Nanobody substitutions against a bacterial DUF86 domain-containing protein

The site on this bacterial DUF86 domain-containing protein posed a problem of mixed chemistry. Its largely helical surface interspersed acidic and basic side chains with hydrophobic ones, so a binder had to cover the nonpolar patches without leaving nearby charges buried and unpaired.

Target sequence: MKSKGLIRRERIIEYLDNIERQLKDIRSIPISSKDFFLNRENSIQIKAIKYSLACAIQDITRISAHIASTLSLWKVRESEAEAILALAEEGIITKEFAEKIKGMPSFRNRIIHDYLPNEFDAEKLYESLQDLDDFKEFSRFVLDWISKMD

Starting nanobody: EVQLVESGGGVVQPGGSLRLSCAASGFTFSSYIMYWYRQAAGIERELIASIGRSGSTGYVDSVKGRFTISRDNSENTMYLQMNSLRAEDTGLYYCARPKVSSVYVDYDNLSNLDYWGQGTLVTVSS

Co-folded model of the target and the binder:
Amino acid sequence: MKSKGLIRRERIIEYLDNIERQLKDIRSIPISSKDFFLNRENSIQIKAIKYSLACAIQDITRISAHIASTLSLWKVRESEAEAILALAEEGIITKEFAEKIKGMPSFRNRIIHDYLPNEFDAEKLYESLQDLDDFKEFSRFVLDWISKMD
Amino acid sequence: EVQLVESGGGVVQPGGSLRLSCAASGFTFSSYIMYWYRQAAGIERELIASIGRSGSTGYVDSVKGRFTISRDNSENTMYLQMNSLRAEDTGLYYCARPKVSSVYVDYDNLSNLDYWGQGTLVTVSS
């Protein structure tokens, strides 16, 4: 039996709202190529983008860990990626979508540790800005699931 | 049935040029970020170049300015133009595709690169 009554719905909604705020901040910075991330003159804007991406990813991992652990789908010391995969096992997100985003925790760790990204990190940062809708899709899955708990 | 086939390797003198090709089949090539790795004797595979879905490129410092990665999505083929070759460029060159069509793939973890070609040998003789 799942302990859905212990799900902290209001806290999840706060995290989802923060995801949206972080996406808005990212979209406010026009970026036309990966070279933006390699230019030291853009240091403040690069830090802002990295921070917002890291925060949005952290909200996804916090929501995933909370739901997965509360439903006994995720054990202590398992990775954040395993928490995301656990949502797919429960049918909260699709297996295909979970496979797509399970790398987000590692991506977050990589982008916050580099002062100025190398060529490959700059490419990945730039490409990730074309996939910001992944964060919205996660939010849609979670909100839909919360609405059905009643 | 995902298949990657490298070609274009050979023996060249220092300062010479080679053009490598990676023919892809069995998947939607245009949807994937594609990678070139190389492996020198006694060394683990090293990422040297990548090309994104948007055509954005990345290079390791040791090849930047000498190597050019490109892709032709209509031919399902990726290329590596190698100019000003050096002895240290000697090795087996592989193209690779990540496990899933995702920007979040950790390219330093080789287990995330699900499909590899057989490799094409480049020898820069002095």
């Amino acid at each position: 039996m799942k302990s859905k009554g212990l799900i902290r719905r209001e806290r999840i909604i706060e995290y989802l709202d923060n995801i949206e705020r972080q996406l808005k901040d990212i979209r406010s910075i026009p970026i036309s190529s990966k070279d933006f991330f390699l230019n030291r003159e853009n240091s403040i804007q690069i830090k802002a983008i990295k921070y917002s991406l890291a925060c949005a990813i952290q909200d996804i991992t916090r929501i995933s860990a909370h739901i997965a652990s509360t439903l006994s789908l995720w054990k202590v010391r398992e990775s954040e990626a395993e928490a995301i995969l656990a949502l797919a096992e429960e049918g909260i997100i699709t297996k295909e979508f979970a496979e797509k985003i399970k790398g987000m925790p590692s991506f977050r760790n990589r982008i916050i540790h580099d002062y100025l990204p190398n060529e490959f990190d700059a490419e990945k940062l730039y490409e990730s800005l074309q996939d910001l809708d992944d964060f919205k899709e996660f939010s849609r899955f979670v909100l839909d699931w919360i609405s059905k708990m009643d | 049935e995902v298949q990657l086939v490298e070609s274009g390797g050979g023996v060249v003198q220092p300062g010479g040029s080679l053009r490598l090709s990676c023919a892809a089949s069995g998947f939607t090539f245009s949807s994937y970020i594609m990678y070139w790795y190389r492996q020198a004797a006694g060394i683990e595979r090293e990422l040297i170049a990548s090309i994104g879905r948007s055509g954005s490129t990345g290079y390791v410092d040791s090849v930047k300015g000498r190597f050019t990665i490109s892709r032709d999505n209509s031919e399902n083929t990726m290329y590596l133009q190698m100019n000003s070759l050096r002895a240290e460029d000697t090795g087996l060159y592989y193209c690779a595709r990540p496990k899933v069509s995702s920007v979040y793939v950790d390219y330093d973890n080789l287990s995330n690169l699900d499909y590899w070609g057989q490799g094409t040998l480049v020898t820069v003789s002095s």

Residues are numbered sequentially along each chain, not by an antibody scheme. The starting nanobody, which engaged the target mainly through CDR2 and CDR3, was the first reference, meaning the best design so far. All structures and binding outcomes here were computed predictions, with nothing measured.

1. I51R/V103P was predicted to strengthen binding and became the reference. In CDR3, Val103 had rested against the target's Glu127 and Ser128; proline kept both contacts, reached Asp131 and made a backbone hydrogen bond to Lys124. Binder residue 51 only grazed target Glu123 in either form. Proline may have steadied the loop, although the two substitutions were not separated.

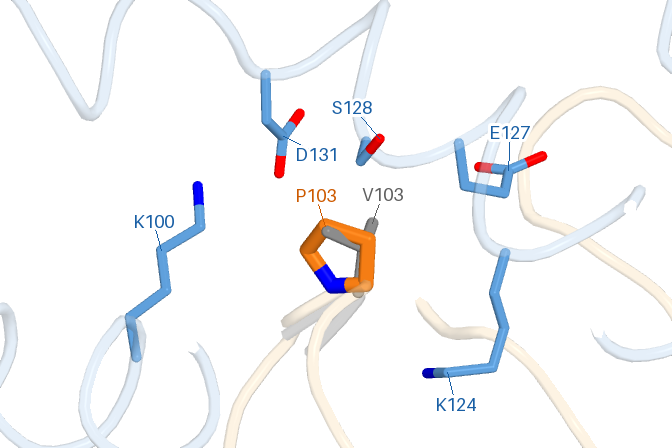
V103P near target Lys124, Glu127, Ser128 and Asp131, with the old side chain gray, the new one orange and target residues blue. The close-ups each come from a single predicted structure, whose polar contacts are dashed; the text counts only contacts that most of the models share.

2. S50Y/Y59K was far less likely to bind, by the model, and was dropped. In CDR2, Tyr50 still lay against target Phe120 but lacked serine's hydrogen bond to Glu123. Lys59 lost the backbone hydrogen bond that Tyr59 had made to target Glu119. The binder's Gly52 and Arg53 also lost hydrogen bonds, suggesting a wider disturbance of the loop.

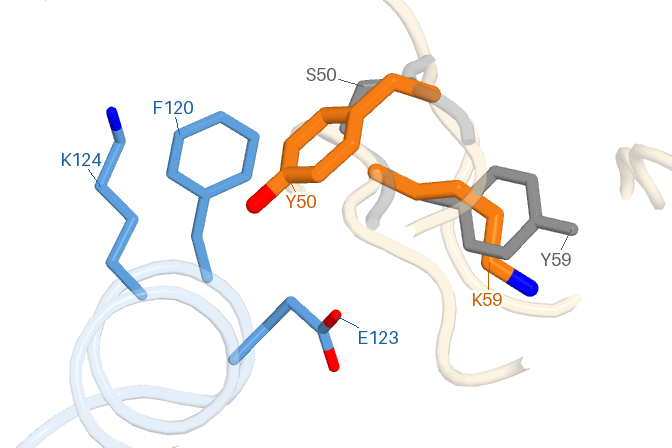
S50Y/Y59K near target Phe120, Glu123 and Lys124, with the old binder laid onto the new pose.

3. G58K/V105D was predicted to diminish binding sharply, leaving the reference unchanged. Lys58 in CDR2 leaned on target Phe120, which glycine had only brushed, and Asp105 in CDR3 retained the backbone hydrogen bond to target Lys124. However, the pose shifted and the binder's framework Leu47 came away from Phe120. Either new charge, or lysine's length, may have been hard to accommodate.

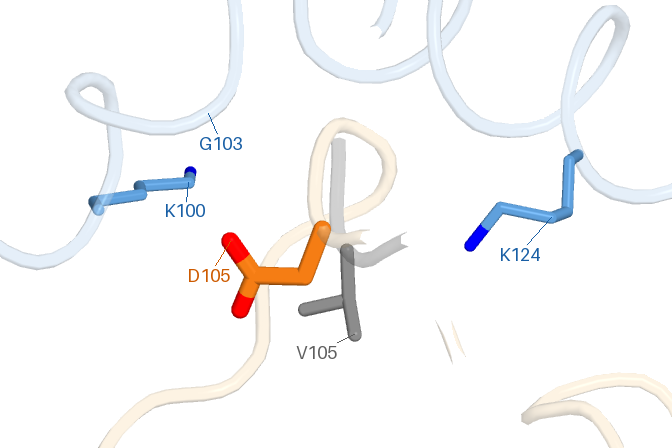
V105D with target Lys100, Gly103 and Lys124.

4. G58S/N112S was predicted to be beneficial, and both substitutions were carried forward. Where glycine had made little contact, Ser58 fitted against target Glu119 and Phe120 and hydrogen-bonded to the Glu119 backbone, although the binder's Ser54 lost its bonds to target Glu127. Residue 112 in CDR3 had no lasting contact before or after, making Ser58 the likelier, though unproven, contributor.

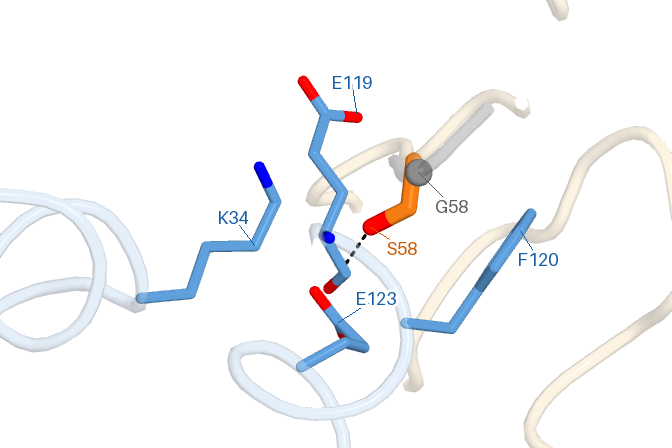
G58S with target Lys34, Glu119, Phe120 and Glu123.

5. S50K/S58E greatly weakened predicted binding and was rejected. Glu58 traded serine's bond to the target's Glu119 backbone for a salt bridge with Arg110 and a hydrogen bond to Asn118, but sat near acidic Asp121. Lys50 stayed on target Phe120 while approaching the positive Arg110. The pose shifted, and the repulsions plausibly outweighed the new pairing.

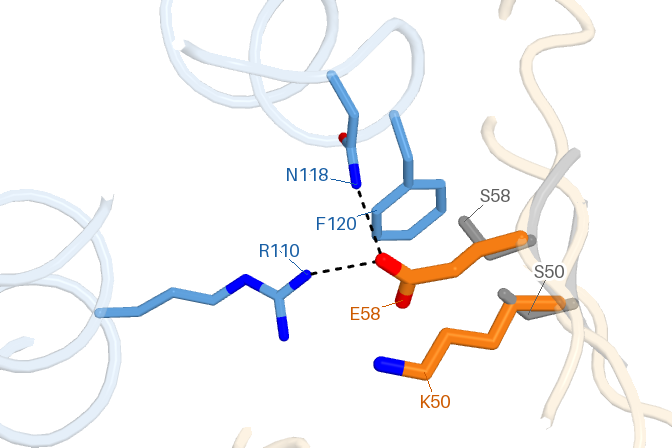
S50K/S58E near target Arg110, Asn118 and Phe120, with the old binder superimposed on the new pose.

6. S58A/Y107F was predicted to be neutral, so the reference stood. Ala58 gave up the hydrogen bond to target Glu119 but remained in close contact there. In CDR3, Phe107 lost tyrosine's hydrogen bonds to target Arg110 and Asp121, while its ring still met Arg110, Phe120 and Lys124. At both positions, fit apparently mattered more than the hydroxyl.

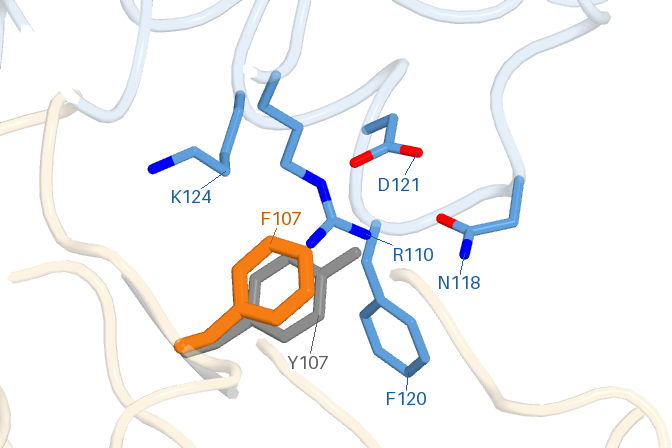
Y107F with target Arg110, Phe120, Asp121 and Lys124.

7. S102D/V105Y made binding much less likely, by the model, and was set aside. Ser102 in CDR3 had rested on target Lys100 and hydrogen-bonded to its backbone; aspartate scarcely reached that lysine despite its complementary charge. Tyr105 kept the backbone bond to target Lys124 and gained nothing from its ring. Losing serine's contacts or adding bulk could each have been costly.

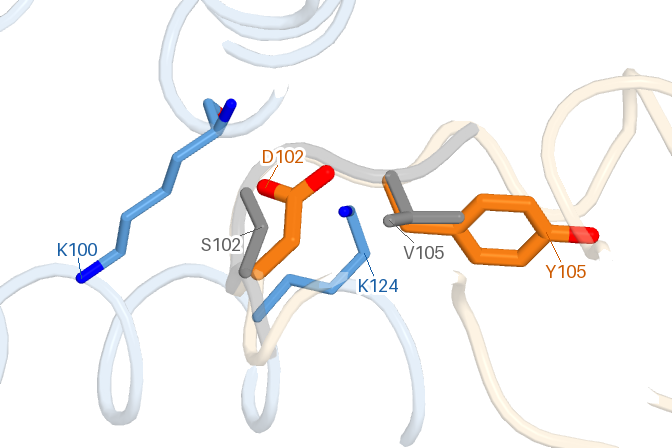
S102D/V105Y with target Lys100 and Lys124.

8. Y104F/Y107F was predicted to be deleterious and was not kept. In CDR3, Tyr104 had lain against target Ile101, Gly103, Met104 and Phe107 and hydrogen-bonded to Asp134. Phenylalanine lost Ile101 and Asp134 while picking up Ser128. Binder residue 107 again lost its hydrogen bonds, but that had seemed tolerable in candidate 6, pointing to the Tyr104 hydroxyl as the more valuable one.

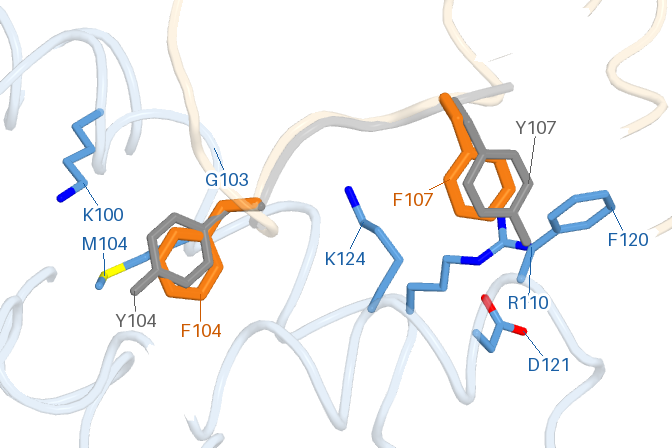
Y104F/Y107F with target Gly103, Met104, Arg110, Phe120 and Asp121.

9. S56R/V105W was predicted to weaken binding severely and was discarded. In CDR2, Arg56 replaced serine's hydrogen bond to target Glu123 with salt bridges to Asp35 and Glu123, but came close to the like-charged Lys34. Trp105 preserved the backbone bond to target Lys124. Repulsion or tryptophan's size may have cancelled any benefit from the bridges.

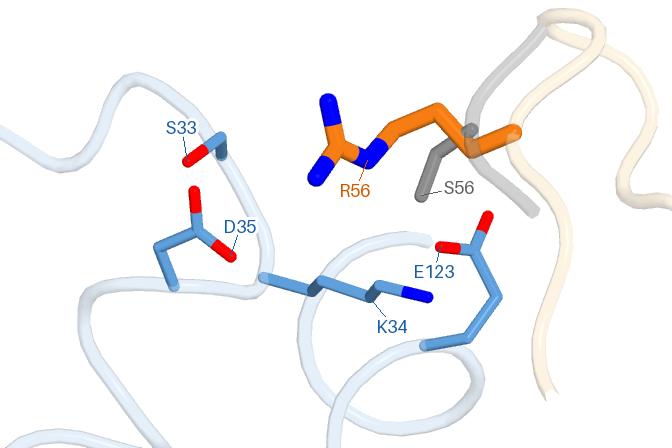
S56R with target Ser33, Lys34, Asp35 and Glu123.

10. S58F/V105A was strongly deleterious in the prediction, and the reference was retained. Phe58 lost serine's hold on target Glu119 and Phe120, and Ala105 lost the backbone bond to target Lys124. The binder's Leu47 and Ser50 also left Phe120, as might be expected if an aromatic ring at position 58 were too large for this patch.

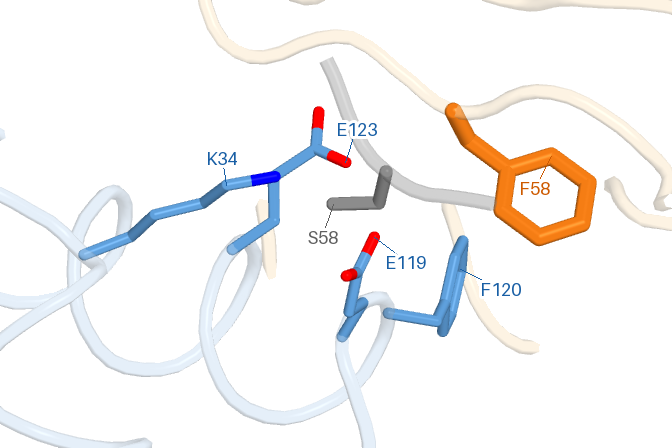
S58F with target Lys34, Glu119, Phe120 and Glu123.

11. Y104L/D108E diminished predicted binding and went no further. Leu104 covered the same hydrophobic target residues as tyrosine but lost both the contact and the hydrogen bond with Asp134. In CDR3, Glu108 maintained aspartate's salt bridge to target Arg110. As in candidate 8, hydrophobic contact alone seemed an incomplete replacement for tyrosine.

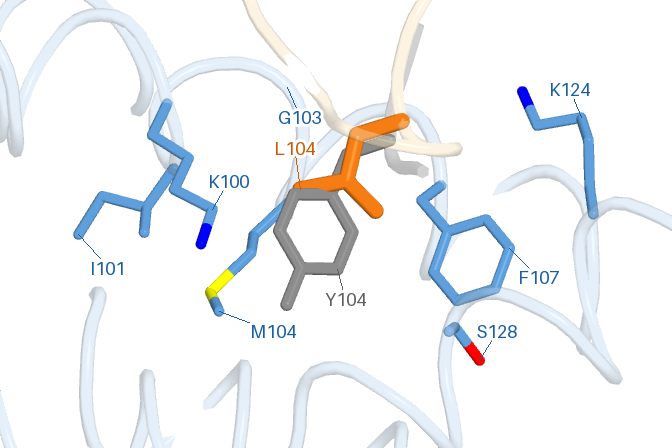
Y104L with target Ile101, Gly103, Met104 and Phe107.

12. S58G/P103V, which restored two starting residues, was far less likely to bind, by the model, and was rejected. Gly58 lost the hydrogen bond to target Glu119 and the close fit against Phe120. Val103 no longer reached target Asp131, and neighbouring Tyr104 lost its bond to target Asp134. This suggested that proline helped to position the tyrosine.

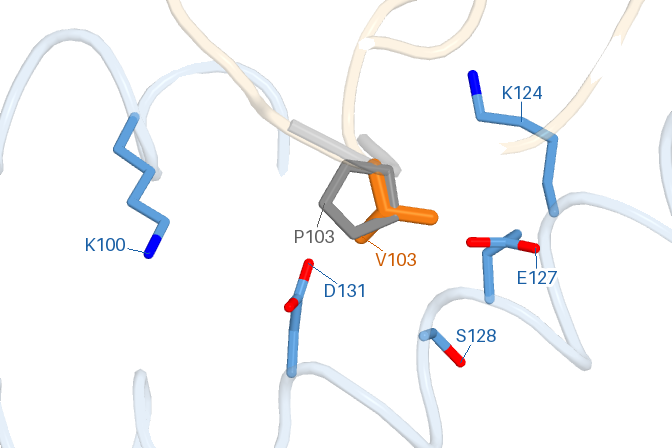
P103V with target Lys124, Glu127, Ser128 and Asp131.

13. S50I/S54T was predicted to boost binding and became the new reference. Ile50 met target Phe120 as serine had, but offered the ring more nonpolar surface. In CDR2, Ser54 had only skimmed the target, whereas threonine settled against Tyr126 and Gln130 and made a backbone hydrogen bond to Glu127. Both modest enlargements may have improved the fit.

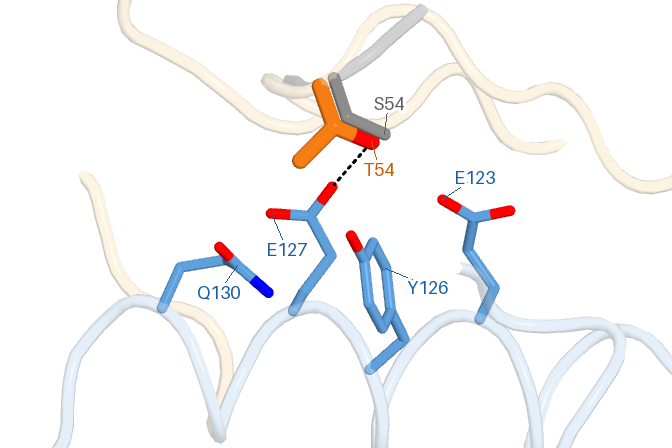
S54T with target Tyr126, Glu127 and Gln130.

14. Y59H/Y107F left predicted binding essentially unchanged and was not adopted. His59 preserved the hydrogen bond to target Glu119, which used the binder's backbone and so did not require tyrosine. Phe107 again kept its ring contacts while losing the bonds to target Arg110 and Asp121, further evidence that this hydroxyl was dispensable.

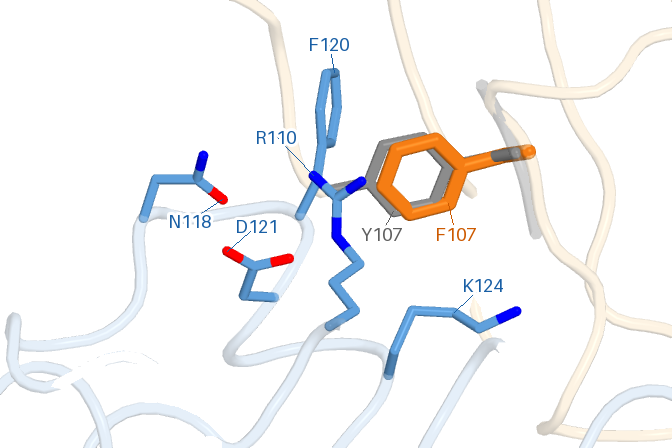
Y107F beside target Arg110, Asn118, Phe120, Asp121 and Lys124.

15. I50S/S101P was predicted to weaken binding, so the reference stayed. Ser50 still touched target Phe120, but the binder's Ser58 lost a hydrogen bond it had acquired to target Lys34. In CDR3, residue 101 hardly met target Lys100 in either form. Reduced hydrophobic cover was a plausible cause, though proline could also have strained its loop.

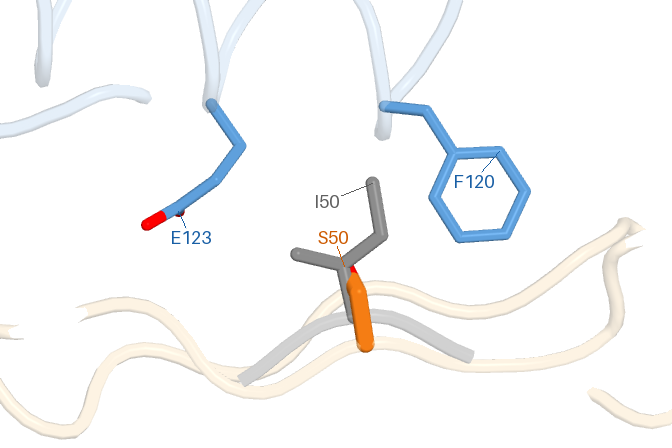
I50S with target Phe120 and Glu123.

16. S56H/Y104V greatly diminished predicted binding and was dropped. His56 exchanged the hydrogen bond to target Glu123 for contacts with Ser33, Lys34 and Tyr126. Val104 retained target Gly103, Met104 and Phe107 but reached neither Ile101 nor Asp134. Valine was probably too short for this patch, although both substitutions removed a hydrogen bond.

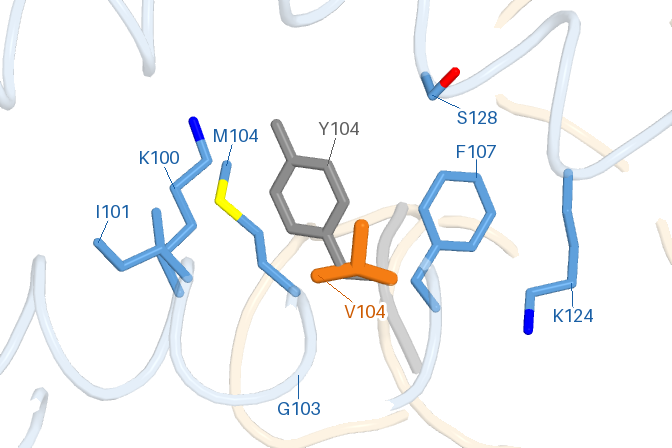
Y104V with target Ile101, Gly103, Met104 and Phe107.

17. I50S/S58G was less likely to bind, by the model, and was not retained. Ser50 stayed against target Phe120 and gained a hydrogen bond to Glu123. Gly58, however, gave up serine's bonds to target Lys34, Glu123 and the Glu119 backbone. Shrinking both residues presumably left the surface around Phe120 less well filled.

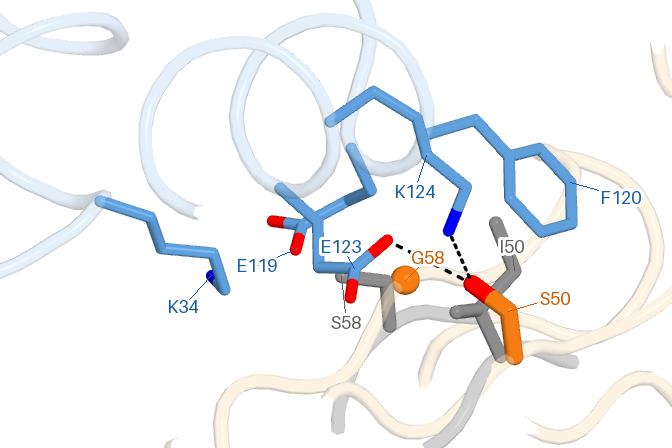
I50S/S58G with target Lys34, Glu119, Phe120 and Glu123.

18. T54I/S102V was predicted to be deleterious, and the reference held. Ile54 kept target Tyr126 but lost Gln130 and the backbone bond to Glu127. Val102 remained against target Lys100 without serine's hydrogen bond to its backbone. Each substitution replaced a small polar residue with a hydrophobic one, and the remaining contacts apparently did not compensate.

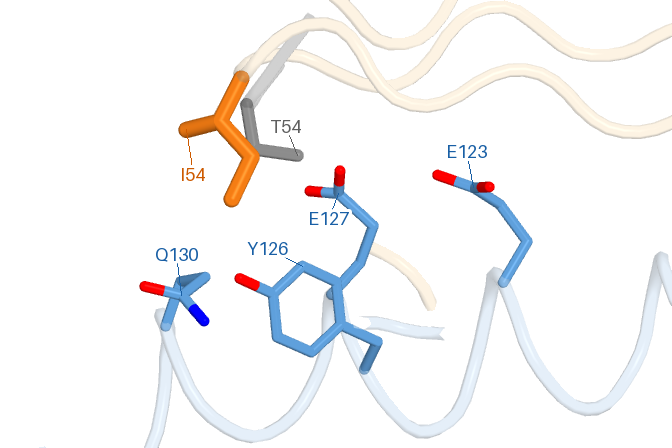
T54I with target Tyr126, Glu127 and Gln130.

The best design overall was candidate 13, carrying S50I/I51R/S54T/G58S/V103P/N112S. By the model, it was far more likely to bind than the starting nanobody, and its interface was predicted with confidence.

Final sequence: EVQLVESGGGVVQPGGSLRLSCAASGFTFSSYIMYWYRQAAGIERELIAIRGRTGSTSYVDSVKGRFTISRDNSENTMYLQMNSLRAEDTGLYYCARPKVSSPYVDYDNLSSLDYWGQGTLVTVSS

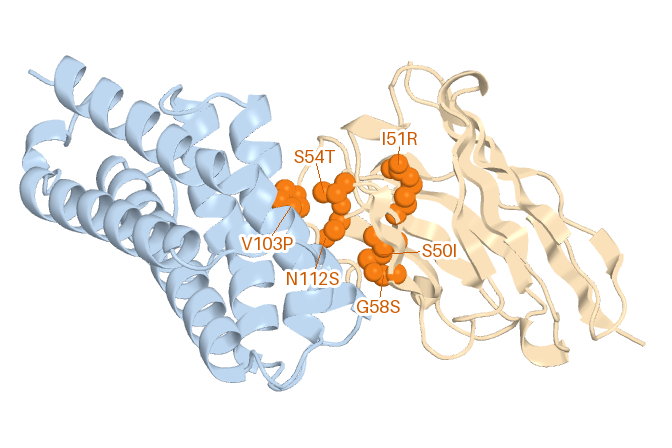
The whole final complex, with the target pale blue, the binder pale orange and side chains that differ from the start as orange spheres.

Around the target's Phe120, the predictions favored nonpolar cover from binder Leu47, Ile50 and Val60, an aromatic ring at 107 with or without a hydroxyl, and a small serine or alanine at 58. In CDR3, they favored Pro103 followed by Tyr104, which spanned a hydrophobic patch and bonded to target Asp134. Small hydroxyl-bearing residues were preferred at binder positions 54, 56 and 102. Salt bridges completed the modelled interface, joining binder Arg53 to target Glu127 and Asp131, binder Lys64 to Glu119, and binder Asp108 to Arg110.

The predictions disfavored candidates with tyrosine or lysine at binder position 50, bulky or charged residues at 58, or any tested replacement of Tyr104 or Val105, although substitutions always came in pairs and their individual effects remained inferences. On this charge-crowded surface, they favored modest gains in fit over new salt bridges that also brought like charges together.